User: This site asks a binder to do two jobs at once. Part of it is a greasy helix face that wants nonpolar cover, and beside that lie acidic and basic side chains and a loop with exposed backbone, all of which want polar partners. The target is the Rap1a immunity protein domain-containing protein from Pseudoxanthomonas, and the binder is an 80-residue minibinder.
Target sequence: MLAAMTVVDGACALTVADYEAQRDSADPEVRIAQGIYLLGLGNGFTYANAALATGGQRPLYCAPPKLALNEDNYRRIIDEALRKAREDGRVRDEEPVELFLLIGLSRTFPCA
Starting binder: SEASEEMKAFLKALGKSIIAMFKAGKMSKKAMSKKTLIAIFDLAGDPELMEEFMEAYEAVDEDDDDVMSLEEYEEKYVNQ

Structure prediction before any mutation:
Amino acid sequence: MLAAMTVVDGACALTVADYEAQRDSADPEVRIAQGIYLLGLGNGFTYANAALATGGQRPLYCAPPKLALNEDNYRRIIDEALRKAREDGRVRDEEPVELFLLIGLSRTFPCA
Amino acid sequence: SEASEEMKAFLKALGKSIIAMFKAGKMSKKAMSKKTLIAIFDLAGDPELMEEFMEAYEAVDEDDDDVMSLEEYEEKYVNQ
């Protein structure tokens, strides 16, 4: 019996283009939904990072243990990472913005 | 629109969870901007819920919070 493999493409990667359109949207519902998404994403990275440290593994970035980042902080971190990548000519609009948040967190909170 | 009504229901449920976290002392004012919090409750369209939020929010003393904001981090470790 051949079981059909259901590929759930549940990684709704938010492209750089999508992120910037949402950030600049005149519709407050769009901007609020993006903010909520970024909070969930950033909190997800925070807990993944804590799990790595607890397991004795190298963390993805090194933030202080009692740091809170809000949605505007995440936007600024993303925007700075995008700005730097564009100076180097290394941004494509179809790339996932979640990667640029992680890059930005690593730059903002370097490990020794 | 119908998308807007679904968003209101989501924001109302989220708002109730936020209020509960503030009342339980499990949420720092530094974890979400006041601007976004107000927008969530405004778009949820529930004035009684907004009033409950403002009361819970104003009861939290940010200065007694040992949680660091990004701005405090930058002032302490990055800016000179």
């Amino acid at each position: 019996m051949l079981a059909a493999m259901t590929v759930v493409d549940g990684a709704c990667a938010l492209t750089v283009a999508d992120y910037e359109a949402q950030r600049d949207s005149a519709d407050p519902e769009v901007r609020i939904a993006q903010g909520i998404y970024l909070l969930g994403l950033g909190n997800g990275f925070t807990y993944a990072n804590a799990a790595l440290a607890t397991g004795g593994q190298r963390p993805l970035y090194c933030a202080p243990p009692k740091l809170a980042l809000n949605e505007d902080n995440y936007r600024r971190i993303i925007d700075e990472a995008l700005r730097k990548a564009r100076e180097d000519g290394r941004v494509r609009d179809e790339e996932p913005v979640e990667l640029f948040l992680l890059i930005g967190l690593s730059r903002t909170f370097p490990c020794a | 629109s119908e998308a807007s009504e679904e968003m209101k229901a989501f924001l109302k449920a989220l708002g109730k969870s936020i209020i509960a976290m503030f009342k339980a002392g499990k949420m720092s004012k530094k974890a979400m901007s006041k601007k976004t919090l107000i927008a969530i409750f405004d778009l949820a369209g529930d004035p009684e819920l907004m009033e409950e939020f403002m009361e819970a929010y104003e009861a939290v003393d940010e200065d007694d919070d040992d949680v660091m904001s990004l701005e405090e981090y930058e002032e302490k470790y990055v800016n000179q």
How does the starting binder handle the site?

Expert: One caveat first: nothing here was measured in a laboratory, and every structure and effect is a computed prediction. In the model, the binder's F10 and L14 on helix 1 cover target I36, M32 in the following loop covers target L39, and A39 and L43 on helix 2 cover target I32. The polar work falls to S33 and T36, which hydrogen-bond to target E71, K35, which pairs with target D72, and S4, which bonds to target E29. Further along, binder D66 pairs with target K66, M68 trades backbone hydrogen bonds with target K66 and A68, and helix 4 brings L70, E71, Y73 and E74 against target L69, N73, F109, P64 and R76.

User: Take K30V, in the loop before helix 2. Tell me whether it affects how the binder binds the target.

Expert: It seems to: binding is predicted to weaken by a large margin. K30 lies lightly against target A68, L69 and N70. With valine the model can't place the binder reliably, so no new contacts can be read. Losing the positive charge and the long side chain may both matter. The starting binder remains the running best.

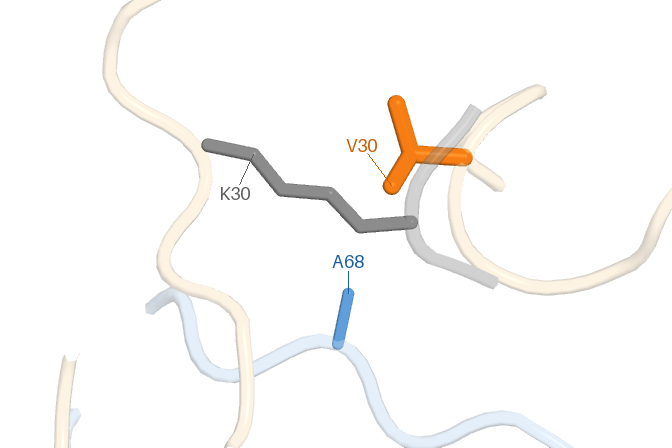
Close-up of K30V beside target A68, with the old side chain in gray, the new one in orange and the target in blue. These views use one predicted model apiece and draw its polar contacts as dashes; the description keeps to bonds found in a majority of the models.

User: Is the A31P+L43Y variant a stronger or weaker binder than the running best? One change is in the same loop, the other on helix 2.

Expert: Weaker, and by a lot, in the prediction. A31 lightly touches target L39, A68, L69 and N70, while L43 packs against target E29 and I32. The variant gives no dependable placement for either new residue. Proline restricts the backbone and tyrosine is bulkier than leucine, so either could be at fault, and the pair can't be separated. The starting binder stays.

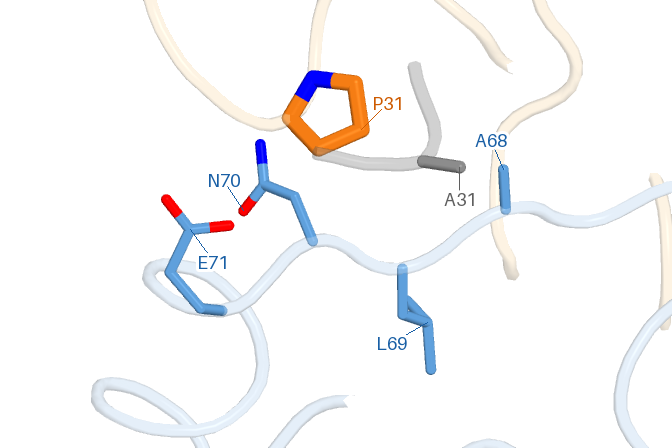
Close-up of A31P, laid onto the earlier design's pose, near target A68, L69, N70 and E71.

User: Weaker or stronger: the binder with A31V+E74R? E74 is on helix 4.

Expert: Weaker, the model predicts, by a plain margin. V31 keeps the light contacts of A31 and adds target E71. E74 had a salt bridge with target R76; R74 instead sits near that arginine with the same charge and pairs with target E80. Binder E71 picks up a salt bridge with target R76, which doesn't rescue the variant. The lost charge match is a likely cost, though valine may share the blame. Neither change is kept.

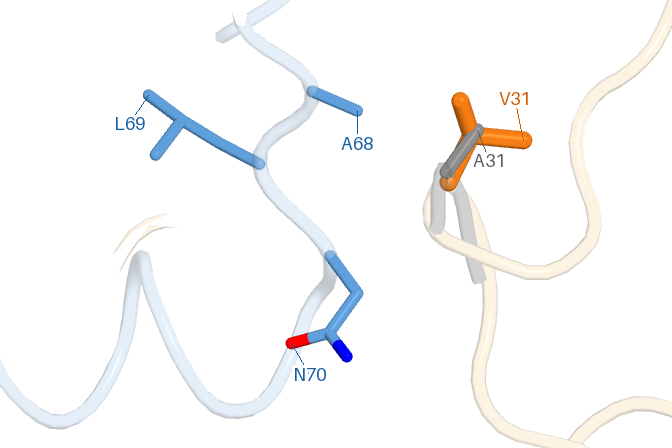
Close-up of A31V beside target A68, L69 and N70.

User: Would the I40V variant, on helix 2, hurt the binder's grip on the target?

Expert: No, the grip is predicted to hold steady. I40 brushes target I32 and I36, and V40 brushes only I32. Both side chains are nonpolar and the contact was slight to begin with, which probably explains the small effect. With no gain, I40 stays in the running best.

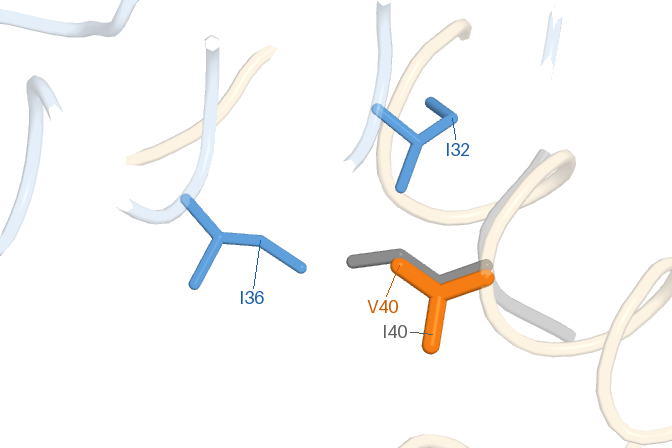
Close-up of I40V beside target I32 and I36.

User: Tell me whether D66W+E74F affects how the binder binds the target. D66 is in the loop leading to helix 4.

Expert: It seems to: predicted binding weakens greatly. In the running best, D66 packs on target K66 and forms a salt bridge with it, and E74 does the same kind of pairing with target R76. Both changes swap an acid for an uncharged aromatic, and the model loses its confident placement. Giving up two charge pairs is a reasonable suspect, but the variant doesn't say which loss matters more. Both acids stay.

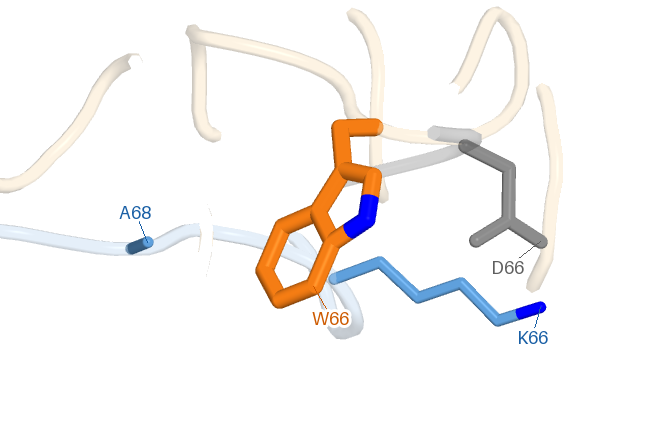
Close-up of D66W, laid onto the earlier design's pose, near target K66 and A68.

User: Is the A39G variant a stronger or weaker binder than the running best? A39 faces the target from helix 2.

Expert: Stronger, by prediction. A39 packs on target I32, whereas G39, with no side chain beyond hydrogen, makes only a faint contact there. Less contact with a better outcome isn't something the contacts explain. A39G is carried forward, so the running best now has G39.

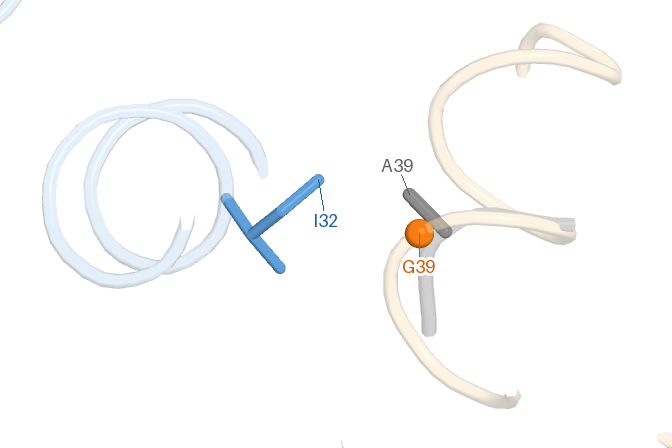
Close-up of A39G beside target I32.

User: Weaker or stronger: the binder with D66F+E71D, changing the loop and helix 4?

Expert: Weaker, in the model's estimate. D66 loses its salt bridge and its packing on target K66, as F66 only grazes that lysine. On helix 4, binder E71 hydrogen-bonds to target N73, and D71 makes a salt bridge with target R76 instead. The missing charge partner for K66 is the likelier problem, but the two changes came together. The running best still has D66, E71 and G39.

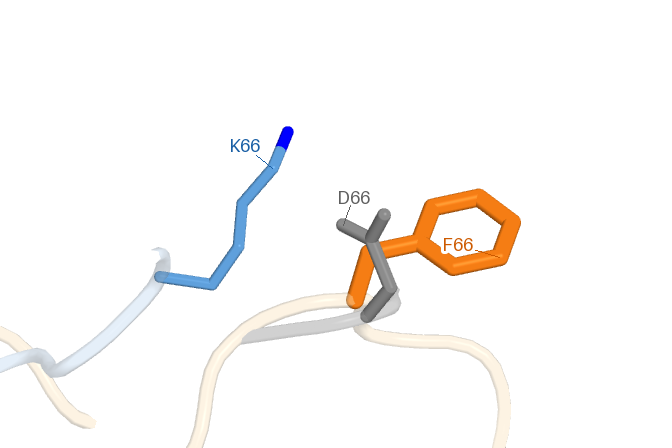
Close-up of D66F beside target K66.

User: Would the S33E+L43M+V67D variant hurt the binder's grip on the target? S33 and V67 are in loops, L43 on helix 2.

Expert: Yes, it is predicted to weaken binding severely. S33 bonds to target E71 through both its backbone and its side chain, L43 packs on target E29 and I32, and V67 packs on target A68. None of the replacements has a trustworthy position. Putting glutamate where serine meets a target glutamate invites repulsion, which may contribute, but three changes can't be untangled. All three are dropped.

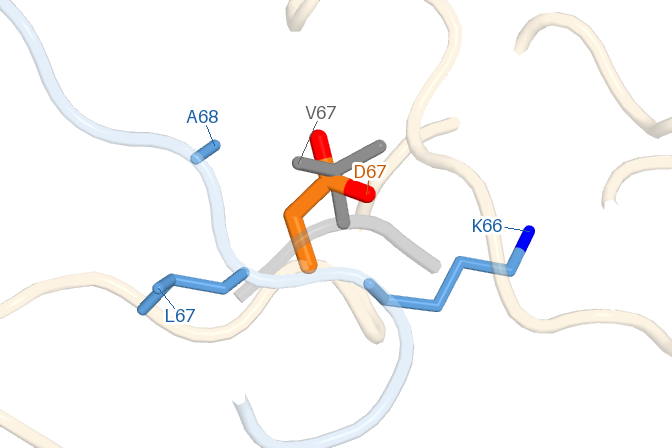
Close-up of V67D near target K66, L67 and A68.

User: Tell me whether A31S+V67A, one change in each of the two contact loops, affects how the binder binds the target.

Expert: It seems to: binding is predicted to improve. S31 keeps the light contacts of A31 with target L39, A68, L69 and N70. A67 touches target K66 and A68 only lightly, where V67 packed on A68. Elsewhere, M68 now packs on target P64, and the Y73 side chain hydrogen-bonds to the backbone of target T108. Those gains may account for the improvement, with credit shared between the changes. Both join G39 in the running best.

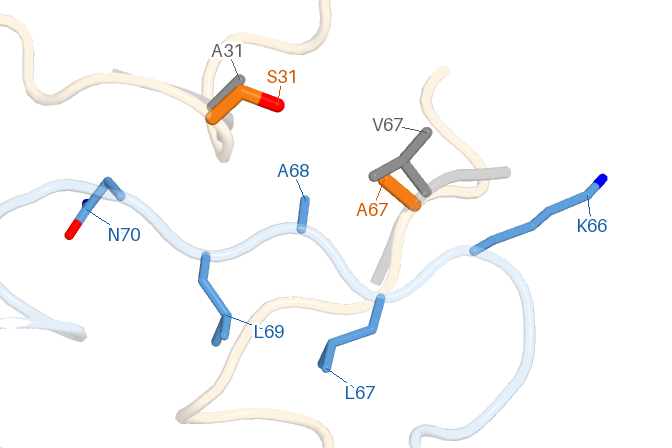
Close-up of A31S and V67A beside target K66, L67, A68, L69 and N70.

User: Is the S1G+M7E+L11A variant a stronger or weaker binder than the running best? S1 is at the start of the chain, and M7 and L11 are on helix 1.

Expert: Weaker, according to the prediction. S1 grazes target D27, and G1 grazes both D27 and E29. M7 and L11 lightly touch target E29 and I36, and their replacements hold no lasting contact. L43 also stops packing on target I32. Trimming nonpolar cover from this face probably hurts, though no single change can be blamed. The running best is unchanged.

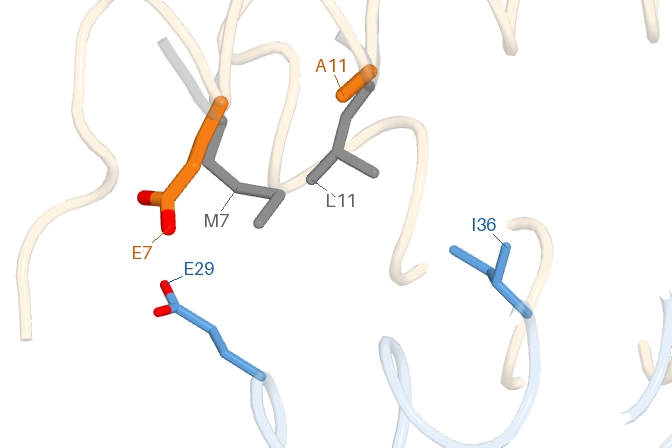
Close-up of M7E and L11A beside target E29 and I36.

User: Weaker or stronger: the binder with K30R, which keeps the positive charge in that loop?

Expert: Weaker, the model expects. R30 makes the same light contacts as K30 with target A68, L69 and N70, but M68 no longer packs on target P64. Charge alone evidently doesn't satisfy this position in the model; the larger arginine head group may fit less well. K30 stays.

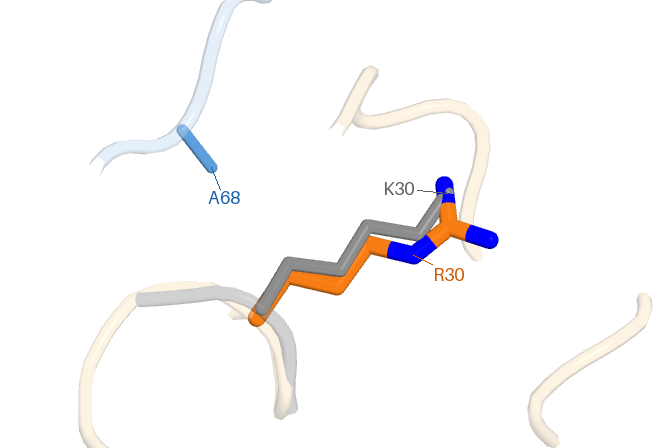
Close-up of K30R beside target A68.

User: Would the S1Y+M68F variant hurt the binder's grip on the target? M68 is in the loop just before helix 4.

Expert: Yes, predicted binding falls sharply. Y1 grazes target E29 rather than D27. F68 keeps the backbone hydrogen bonds to target K66 and A68 and packs on K66 and L67, but gives up M68's packing on P64. The bond from Y73 to the backbone of target T108 also disappears. Those losses point the right way without fully explaining so large a drop, and the two changes aren't separated. S1 and M68 remain.

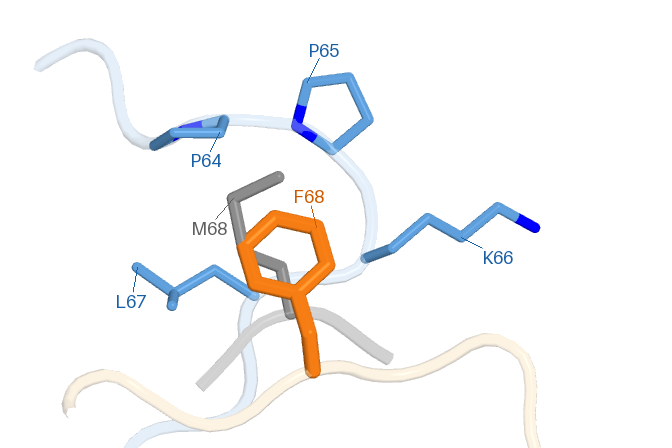
Close-up of M68F beside target P64, P65, K66 and L67.

User: Tell me whether E71D alone, on helix 4, affects how the binder binds the target.

Expert: It doesn't appear to; predicted binding is about level. Binder E71 hydrogen-bonds to target N73, while D71 forms a salt bridge with target R76, and M68 loses its packing on P64. Keeping the negative charge probably lets one polar contact stand in for another. It also makes D66F the stronger suspect in the earlier D66F+E71D loss, though that variant had a slightly different background. E71 stays in the running best.

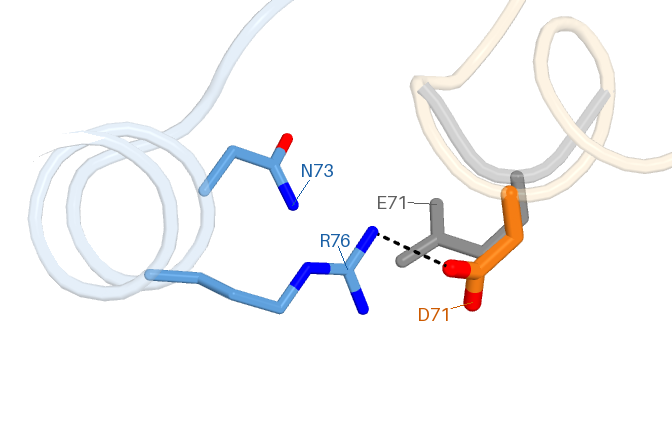
Close-up of E71D beside target N73 and R76.

User: Is the M7Q+K30E variant a stronger or weaker binder than the running best? That's helix 1 plus the loop before helix 2.

Expert: Much weaker, if the prediction holds. M7 lightly touches target E29, and K30 rests against target A68, L69 and N70. Neither Q7 nor E30 gets a reliable placement. Reversing the charge at position 30, close to the target's acidic stretch, is a plausible cause, but Q7 can't be cleared. Both original residues stay.

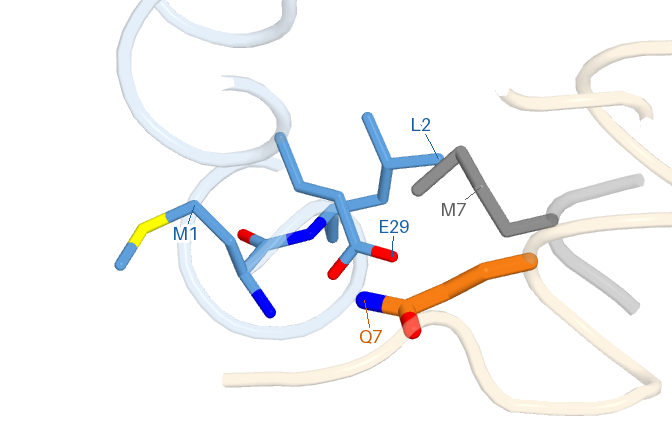
Close-up of M7Q near target M1, L2 and E29.

User: Weaker or stronger: the binder with M32F+G39A? M32 is in the loop, G39 on helix 2.

Expert: Weaker, with a large predicted drop. Yet F32 still packs on target L39, as M32 does, and A39 regains the packing on target I32 that G39 lacks. The contacts therefore don't explain the result. A39 undoes a change that helped by itself, so it may contribute, but F32 could matter too. M32 and G39 stay.

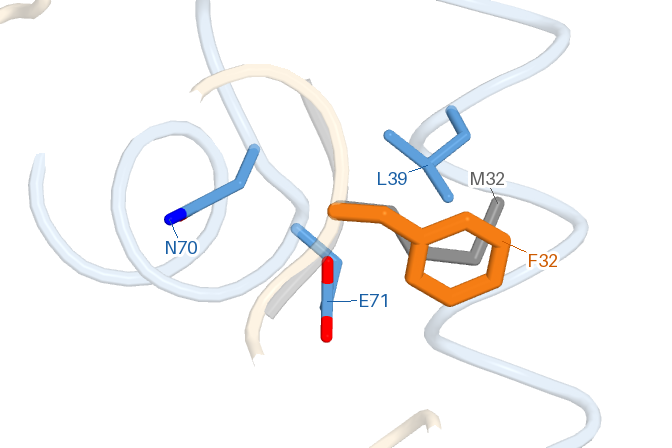
Close-up of M32F beside target L39, N70 and E71.

User: Would the M7E+S33E+G39A variant hurt the binder's grip on the target?

Expert: Yes, badly, by the model's reckoning. M7 and G39 make slight contacts with target E29 and I32, and S33 holds target E71 with its backbone and side chain. The variant has no settled pose from which to read replacements. Two added glutamates near target glutamates could repel them, but three changes share the loss. The running best keeps M7, S33 and G39.

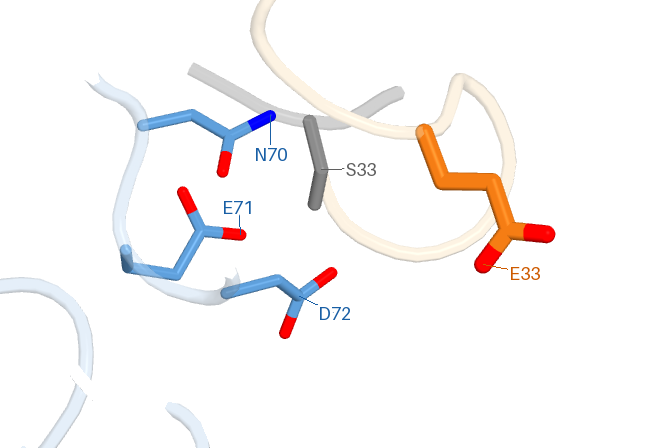
Close-up of S33E, laid onto the earlier design's pose, near target N70, E71 and D72.

User: Tell me whether M32E, a single change in the loop before helix 2, affects how the binder binds the target.

Expert: It seems to: binding is predicted to weaken by a wide margin. M32 packs on target L39, and with E32 the model has no sure position for the binder. A charged side chain is a poor match for leucine, and target E71 is nearby, so lost nonpolar cover and repulsion are both plausible. M32 stays.

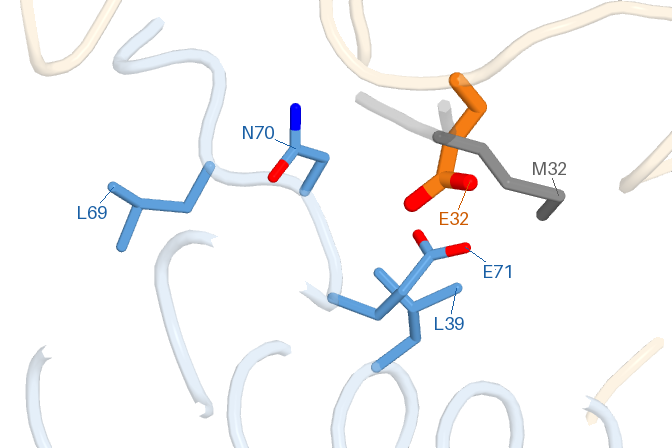
Close-up of M32E near target L39, L69, N70 and E71.

User: Is the M21K+A67N+L70F variant a stronger or weaker binder than the running best? M21 is on helix 1, A67 in the loop and L70 on helix 4.

Expert: Stronger, by prediction. Position 21 has no steady target contact before or after. N67 packs on target K66, where A67 only grazed K66 and A68. L70 packs on target L69, N73, R76 and F109; F70 keeps all four and adds I77 and T108. M68 loses its packing on P64. The broader aromatic contact is a likely contributor, but the changes weren't tested apart. All three are carried forward, alongside S31 and G39.

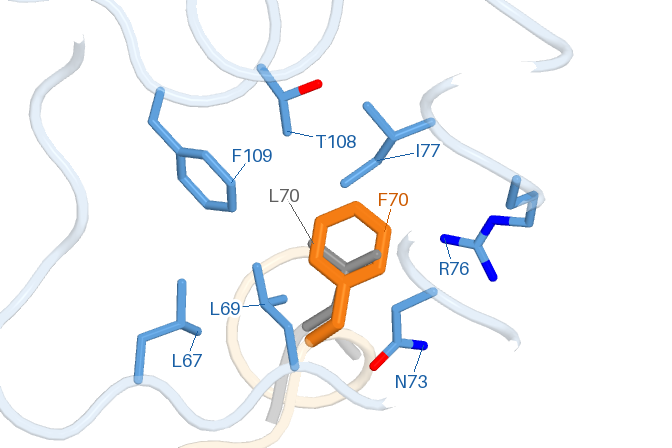
Close-up of L70F beside target L67, L69, N73, R76, I77, T108 and F109.

User: Weaker or stronger: the binder with M7S+F70Q, on helices 1 and 4?

Expert: Weaker, and heavily so in the prediction. M7 lightly touches target E29, while F70 packs across target L69, N73, R76, I77, T108 and F109. Neither replacement is placed with confidence. Swapping a large aromatic for a polar amide probably forfeits much of that packing, though S7 may add to the damage. M7 and F70 stay.

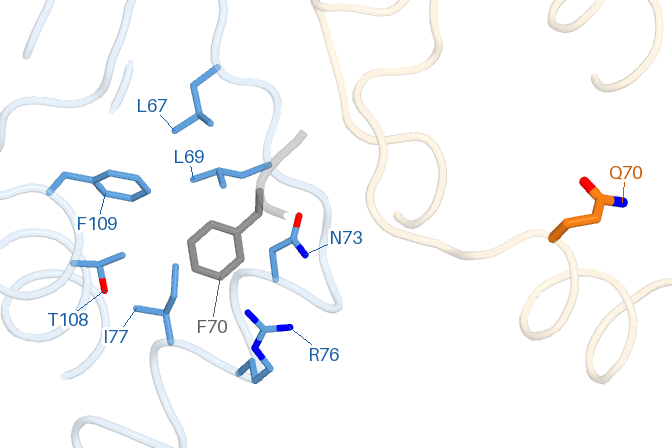
Close-up of F70Q, laid onto the earlier design's pose, near target L67, L69, N73, R76, I77, T108 and F109.

User: Which design is the overall best, then?

Expert: The one carrying M21K, A31S, A39G, V67N and L70F relative to the start. It is predicted to bind far better than the starting binder, with a confidently modelled interface.
Final binder: SEASEEMKAFLKALGKSIIAKFKAGKMSKKSMSKKTLIGIFDLAGDPELMEEFMEAYEAVDEDDDDNMSFEEYEEKYVNQ

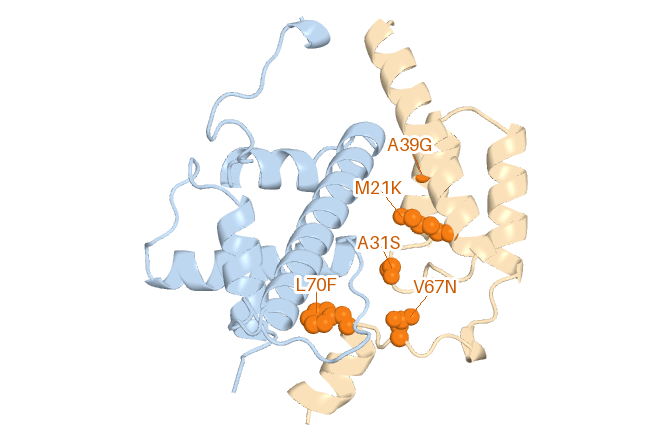
The whole final complex, with the target in pale blue, the binder in pale orange and the side chains that differ from the start as orange spheres.

User: What does this target want from a binder?

Expert: The predictions favor nonpolar cover over the target's I32, I36 and L39. F10, L14 and L43 supply it from the helices and M32 from the loop. F10 and L14 were never varied. M32E fails alone, so a charge at 32 is best avoided; M32F and both replacements of L43 lost only in combinations. Position 40 is more forgiving, since valine does as well as isoleucine. Position 39 favors glycine, for reasons the contacts don't show.

At position 70, the predictions favor a broad aromatic that reaches target L69, I77 and F109, though phenylalanine arrived with other changes and glutamine failed alongside another.

The charged and polar spots want matched partners. An acid at 66 suits target K66, and a glutamate at 74 suits target R76; their replacements all lost, but always in company. Position 71 accepts either acid. Serine at 33 suits target E71, and glutamate there appears only in losing combinations. Lysine at 30 looks particular: valine and arginine each lose alone, and glutamate loses in a pair.

In the loops, serine at 31 and alanine or asparagine at 67 appear in winning combinations, while proline or valine at 31 and aspartate at 67 appear in losing ones. The safest reading is to keep the nonpolar cover, oppose each target charge with its opposite, and avoid adding acids beside the target's own.